The surface that the binder covers on its target, a double-stranded beta-helix (DSBH) domain protein from Caballeronia, is made of short strands and the loops beside them. It includes a cluster of aromatic side chains and a neighbouring stretch near the C-terminus, where polar, charged and aliphatic residues lie close together. The binder is a 79-residue minibinder that meets this surface with a loop and two helices. All the complexes described here are computer models, and the binding outcomes are predictions drawn from them, not measurements.

The target sequence: MLDAKLINLSAVAEQTKAGYFNQVLTKVNDHAVHLSVMDAPFFWHFHPDSDEVFIVIEGVLLVELETARYELKEGEMLTVPAGVRHRTSPLTPRSVNLTVEKINAESVRVS

The starting binder: NENFPLTETDEEIKAAFERAKEEHPEYAGSEEAMLFFTYEELFGPVDDDTDEEELVAKTRVLQKRMNRMYDHGKLRLDQ

Predicted starting complex, target first:
Amino acid sequence: MLDAKLINLSAVAEQTKAGYFNQVLTKVNDHAVHLSVMDAPFFWHFHPDSDEVFIVIEGVLLVELETARYELKEGEMLTVPAGVRHRTSPLTPRSVNLTVEKINAESVRVS
Amino acid sequence: NENFPLTETDEEIKAAFERAKEEHPEYAGSEEAMLFFTYEELFGPVDDDTDEEELVAKTRVLQKRMNRMYDHGKLRLDQ
């Protein structure tokens, strides 16, 4: 790495349009930090090889597991362990969150 | 453990990826969503005969190929 990388999360979030946006912002060793901007739900899925941390920075994110529901507000964080089925959806008109997981973590949709 | 050989070419996968974008434009900015919809284009929706081990194996192989295709500029999320 040649230089430190400054990212303004709100600025990145404001550049997205409607729907579901999820892209890698930066990497830390063998893990990636993603930004998600959602005005639509995501699907039931799981990551067999990685835990996934959710950190909400705008709005309210519903994280559903088969066994529990979590309404994450700004500043709240949740770890979903590897192999645990989950889905996410915004409870506000949109939500913005970070996730942290392994680079190229496997992702499998449940139907 | 190679349970599912992927016989599709990069051109076939790219075509499926582009069809998935057309059908689900609201998800075209997500690698995960595009993986799921490209899977559906190539292999069809999950049916009664598909078990979870097969689903995991197929998804793993497709995801590895798509990751390489992204790295080589053959797939793009925002275009």

At the outset, the binder's loop around Tyr27 lies against the target's Tyr20 and Phe43. Its second helix faces the target's Phe42 and Phe43, and its third helix runs along target residues Ala105 to Val108. Each trial makes one mutation in the reference, the best design so far, and is judged against it.

The first trial puts alanine in place of Val56, which lies in the binder's third helix and packs against the target's Val108. Predicted binding falls far below that of the reference. The variant has no reliably modelled position on the target, so its contacts cannot be read. Alanine lacks valine's branching methyl groups, and the likely cost is a gap in the hydrophobic packing, although the binder's own fold may also suffer. Valine stays.

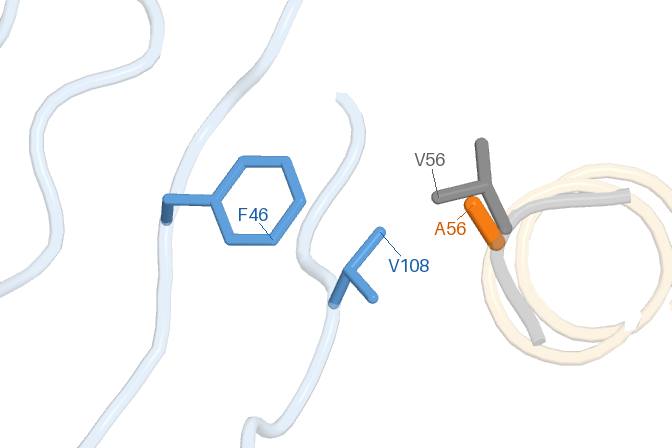
Alanine in place of Val56, overlaid on the earlier design's pose near target Phe46 and Val108, with the old side chain gray, the new one orange and target residues blue. Only one of the repeated predictions is pictured each time, with dashes for its possible hydrogen bonds; only those that persist from model to model count as bonds in the text.

The second trial places serine at Thr59, one turn along the same helix, where threonine also rests on the target's Val108. This variant is predicted to associate more readily than the reference. Serine only grazes the target's Ser107 and Val108, but contacts appear on the binder's second helix: Ala33 meets target Phe42, and Leu35 meets target Ser107. Removing a methyl group may let the helices settle more snugly onto the surface. The Ser59 design becomes the reference.

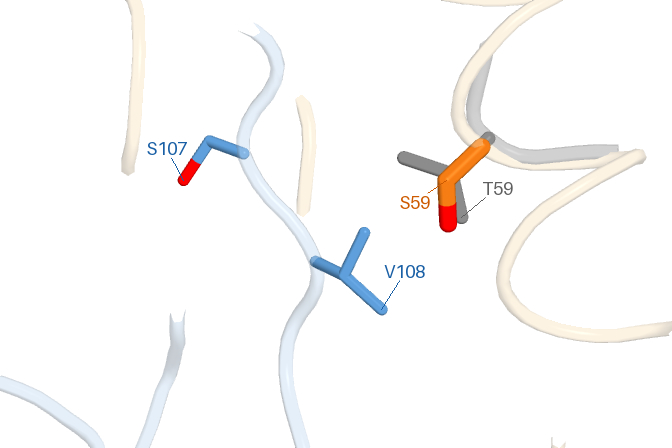
Serine in place of Thr59, with target Ser107 and Val108.

Next comes valine in place of Pro5, in a loop near the binder's N-terminus that makes no lasting contact with the target. The mutation has essentially no effect on predicted binding. Valine also stays clear of the target, and a new contact between binder Glu52 and target Phe46 brings no evident benefit. The position seems too remote to matter much, and proline is retained.

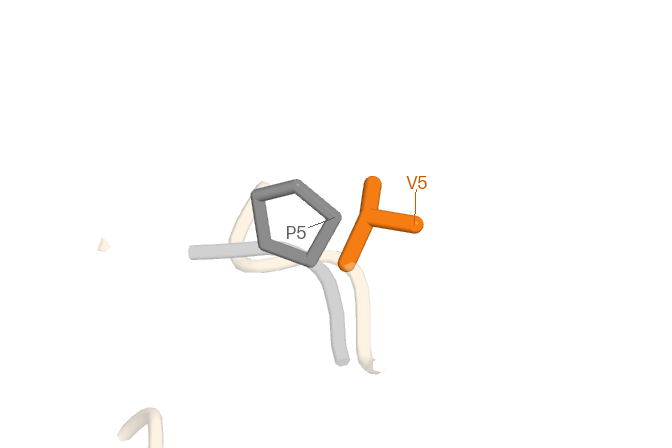
Valine in place of Pro5, with no target residue near enough to be drawn.

The fourth trial has histidine in place of Arg60, a third-helix residue that lies against the target's Glu106 and forms a salt bridge with it. Predicted binding goes down. Histidine still touches Glu106, but offers a hydrogen bond where the salt bridge was. Being shorter and mostly uncharged at neutral pH, it is probably a poorer partner for the carboxylate. The reference keeps arginine.

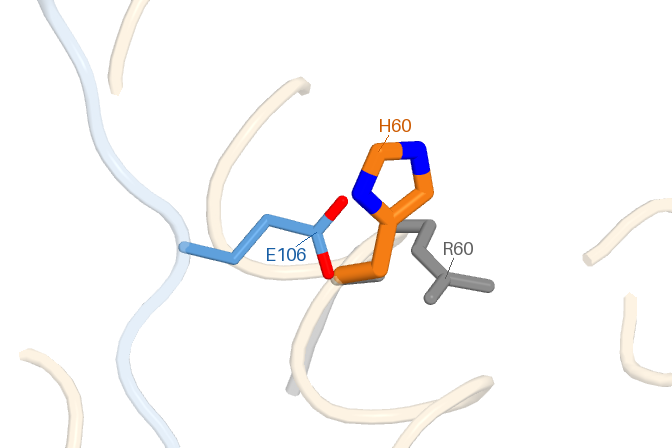
Histidine in place of Arg60, with target Glu106.

Alanine in place of Leu35 alters a second-helix residue that, in the reference, touches the target's Ser107. The variant is expected to associate far less readily, and the modelling settles on no dependable arrangement of the complex. The contact with a small serine hardly explains so large a loss. Leucine may also brace the binder's helices against one another, though this is conjecture. It remains in the design.

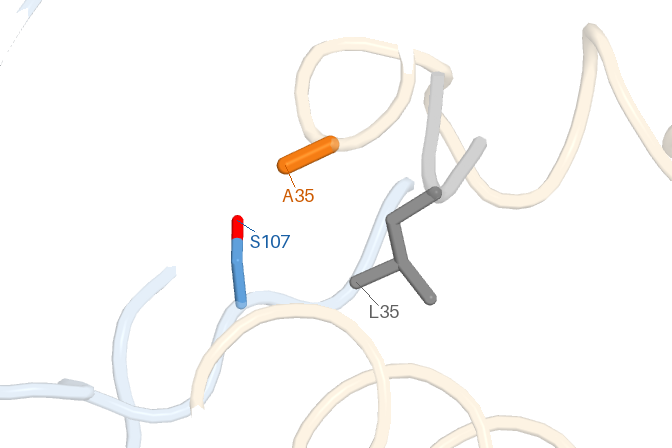
Alanine in place of Leu35, overlaid on the earlier design's pose beside target Ser107.

The sixth trial puts threonine in place of Tyr27. This binder loop residue packs against the target's Tyr20 and Phe43 and hydrogen-bonds to the backbone of target Pro41. The mutation reduces predicted binding. Threonine merely brushes Tyr20, the backbone hydrogen bond between binder Glu26 and that residue disappears, and binder Ala33 leaves target Phe42. A short side chain apparently cannot span the aromatic patch, and the surrounding contacts loosen with it. Tyrosine is kept.

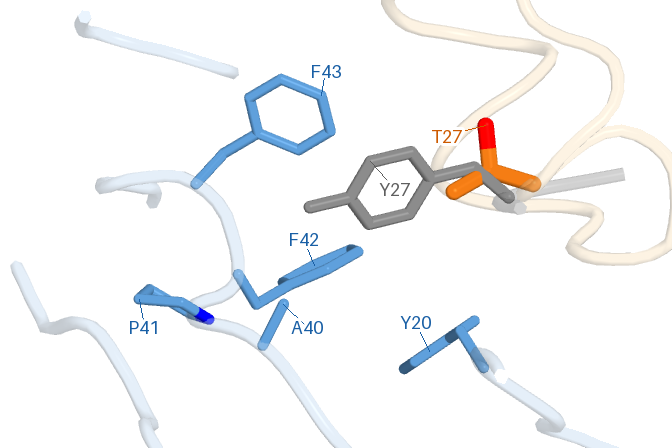
Threonine in place of Tyr27, with target Tyr20, Pro41, Phe42 and Phe43.

Lysine in place of Gln63 returns to the third helix, where glutamine hydrogen-bonds to the backbone of the target's Ala105 and Ser107 and leans on its Glu106. Computed binding is level with the reference. Lysine gives up the hydrogen bonds and lies along target Asn104, Ala105 and Glu106. Its flexible chain, and a positive charge near the glutamate, may make up the difference. With nothing gained, glutamine stays.

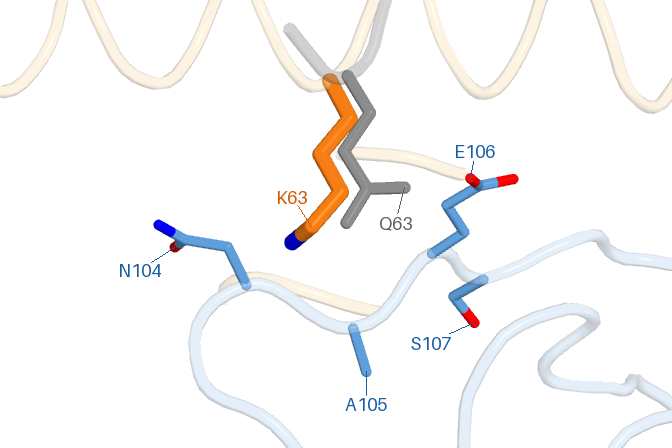
Lysine in place of Gln63, with target Asn104, Ala105, Glu106 and Ser107.

The eighth trial substitutes methionine for Phe36. From the binder's second helix, this ring reaches the target's Phe42, Phe43 and His45 as well as its Ser107, Val108 and Arg109. The variant is predicted to associate less readily than the reference. Methionine preserves most of these contacts but loses Val108, while binder Glu52 picks up target Phe46. A slender, flexible chain probably fills the site less completely than a flat ring does. Phenylalanine is retained.

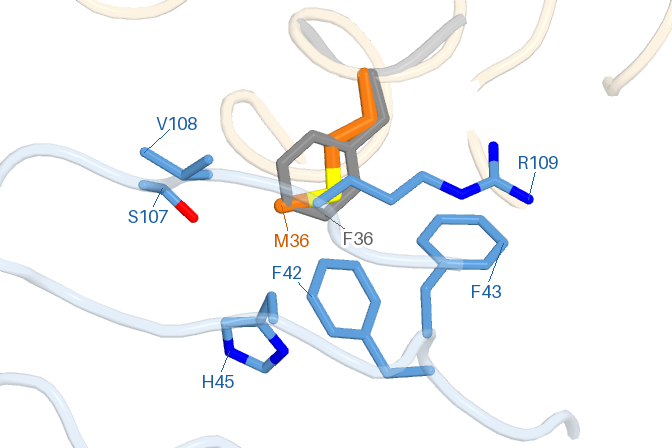
Methionine in place of Phe36, with target Phe42, Phe43, His45, Ser107, Val108 and Arg109.

Phenylalanine in place of Glu32 changes a residue one turn earlier in that helix. In the reference, the glutamate packs on the target's Phe42 and Ser107 and hydrogen-bonds to its His45 and Ser107. The prediction is that the mutation weakens binding. The ring touches target Phe42, His47 and Ser107 but cannot make those hydrogen bonds. Elsewhere, binder Glu31 gains hydrogen bonds to target Asn22 and His34, binder Asn67 gains one to target Asn104, and binder Val46 parts from target Val110. The ring may be too bulky for this partly polar spot, and it is not adopted.

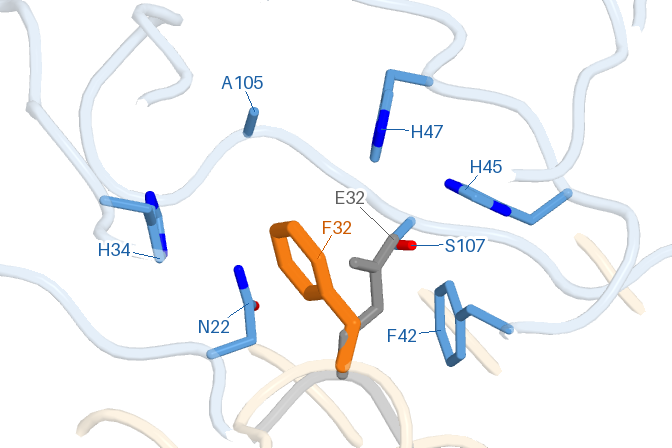
Phenylalanine in place of Glu32, with nearby target residues including Phe42, His45, His47 and Ser107.

The tenth trial puts glutamine in place of Glu26, a binder loop residue whose backbone hydrogen-bonds to the backbone of the target's Tyr20. Modelled binding is about unchanged. The same bond persists, as is reasonable for an interaction that does not use the side chain. Glutamate stays.

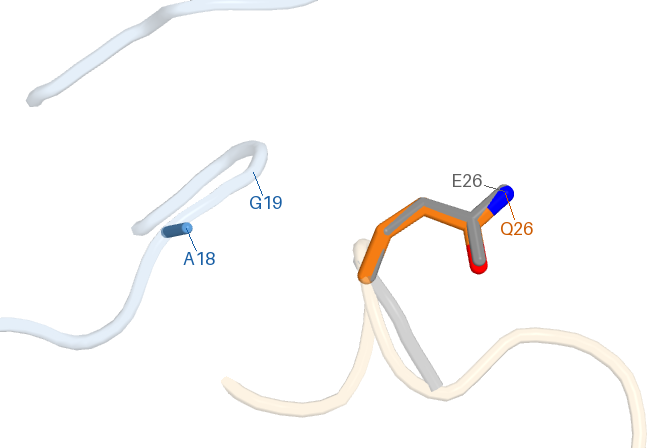
Glutamine in place of Glu26, with target Ala18 and Gly19.

Aspartate in place of Glu32 shortens the binder side chain that lies on target Phe42 and bonds to target His45 and Ser107. This variant is expected to associate about as readily as the reference. Aspartate keeps the Phe42 contact and the Ser107 hydrogen bond but no longer reaches His45, which suggests that the histidine bond contributes little. The reference is unchanged.

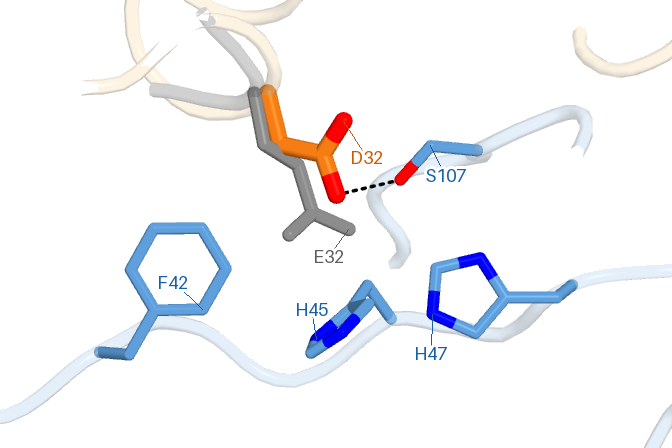
Aspartate in place of Glu32, with target Phe42, His45, His47 and Ser107.

Alanine in place of Glu32 removes the carboxylate that bonds to the target's His45 and Ser107 altogether. The mutation leaves predicted binding much as it was. Alanine touches only target Phe42. Binder Glu31 and Asn67 gain hydrogen bonds to target Asn22 and Asn104, binder Leu77 meets target Gln23, and binder Val46 loses target Val110. Most of these shifts also occur with phenylalanine, so the ring's bulk explains that variant's decline better than they or the missing hydrogen bonds do. Glutamate is kept, though it appears dispensable.

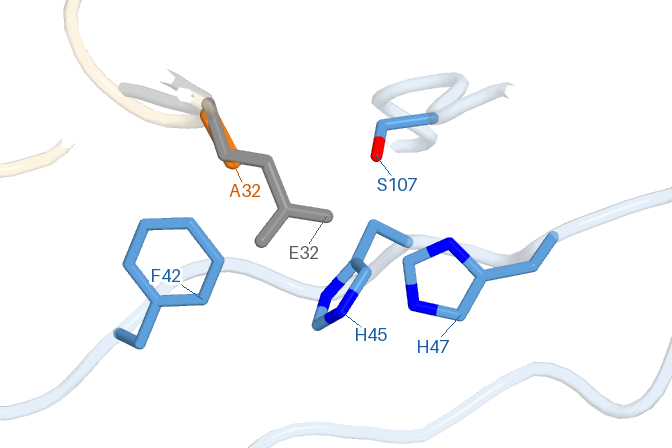
Alanine in place of Glu32, with target Phe42, His45, His47 and Ser107.

The thirteenth trial puts serine in place of Phe36, the binder ring that bridges the target's aromatic cluster and its Ser107 to Arg109 stretch. Predicted binding drops sharply. Serine reaches only target Phe43 and Arg109. In addition, binder Tyr27 loses target Phe43, and binder Gln63 no longer packs on target Glu106. The order of phenylalanine, then methionine, then serine suggests that this site needs a large hydrophobic group, which also steadies its neighbours. Phenylalanine remains.

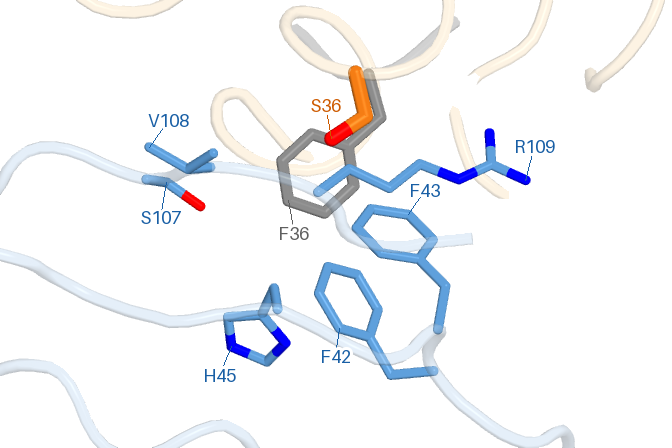
Serine in place of Phe36, with target Phe42, Phe43, His45, Ser107, Val108 and Arg109.

Glycine in place of Ala33 removes the methyl group with which the binder's second helix touches target Phe42. The variant is computed to associate less readily than the reference. Glycine makes only glancing contact with the ring, and a new contact between binder Tyr27 and Phe42 does not compensate. Both the lost packing and glycine's tendency to destabilize helices may contribute. Alanine stays.

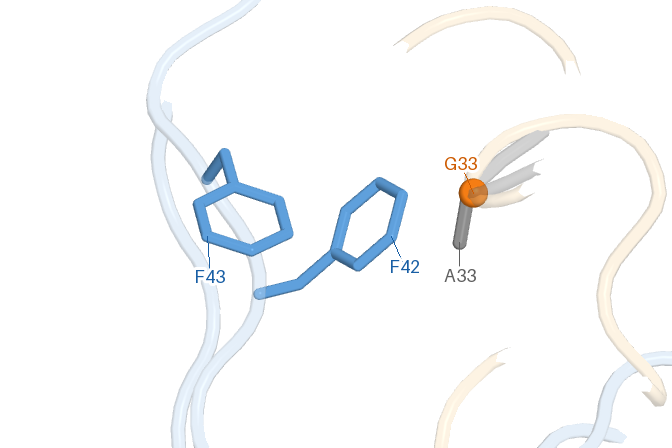
Glycine in place of Ala33, with target Phe42 and Phe43.

Another trial puts tyrosine in place of Gln63, the binder's hydrogen-bond partner for the backbone of target Ala105 and Ser107. The mutation greatly reduces predicted binding. Tyrosine lies against target Asn104 and Glu106 without making those bonds. Since lysine also lacks them and is tolerated, their loss alone is an unlikely cause. A broad, rigid ring probably fits poorly where a flexible polar chain can adapt, and glutamine is retained.

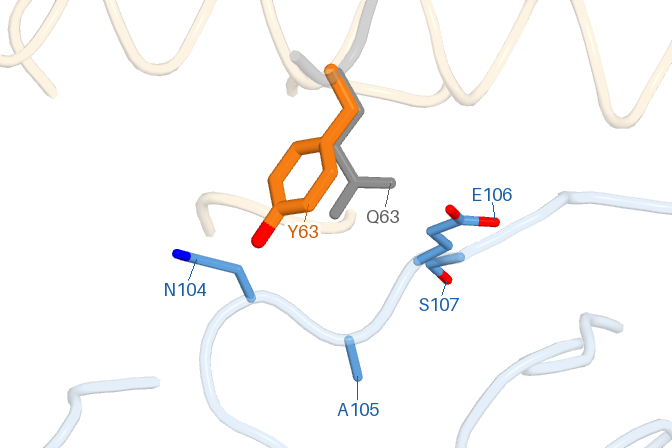
Tyrosine in place of Gln63, with target Asn104, Ala105, Glu106 and Ser107.

Alanine in place of Ser30 removes a hydroxyl from a binder loop residue that packs against the target's Tyr20. Predicted binding rises above the reference. Alanine keeps that contact, binder Tyr27 gains target Phe42, and binder Ser59 now packs on target Val108. Hydrogen bonds are lost, from binder Glu26 to target Tyr20 and from binder Tyr27 to the backbone of target Pro41. A nonpolar side chain may suit the tyrosine ring better, with closer packing outweighing the lost bonds. The Ala30 design becomes the reference.

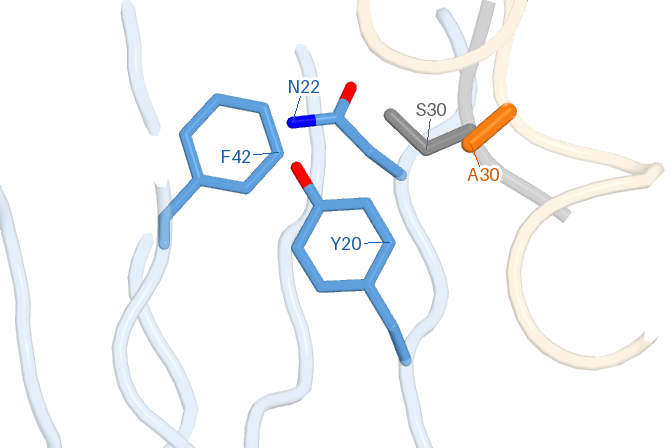
Alanine in place of Ser30, with target Tyr20, Asn22 and Phe42.

The best design overall thus carries serine in place of Thr59 and alanine in place of Ser30. It is predicted to bind far better than the starting design, and its interface is modelled with confidence.

Its sequence: NENFPLTETDEEIKAAFERAKEEHPEYAGAEEAMLFFTYEELFGPVDDDTDEEELVAKSRVLQKRMNRMYDHGKLRLDQ

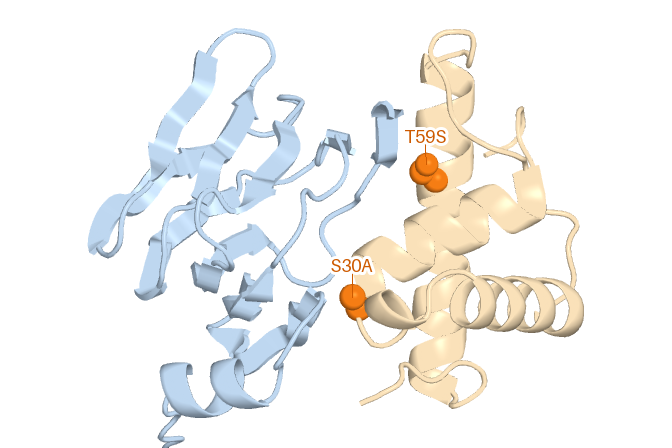
The whole final complex, with the target pale blue, the binder pale orange and the side chains that differ from the start as orange spheres.

Against this target, the predictions favor a binder built on close hydrophobic packing. A large aromatic side chain at binder position 36 joins the target's Phe42, Phe43 and His45 to the stretch around its Val108, and another at position 27 covers target Tyr20, Phe42 and Phe43. Binder Val56 and Leu35 need their aliphatic bulk, since alanine at either is very costly in the models. Small residues are preferred close to the surface: alanine at binder position 30 against target Tyr20, alanine rather than glycine at 33 against target Phe42, and serine rather than threonine at 59 beside target Val108.

Among the polar positions, the predictions favor arginine at binder position 60, paired with target Glu106, and a flexible chain such as glutamine or lysine at 63. Binder position 32 accepts glutamate, aspartate or alanine, and positions 5 and 26 are indifferent to the changes tried. The final model also has salt bridges from binder Glu40 and Glu52 to target Arg109 and Arg85, respectively, but their value is untested. The changes to avoid are shrinking the large hydrophobic side chains, giving up the positive charge opposite target Glu106, and placing aromatic rings at binder positions 32 or 63.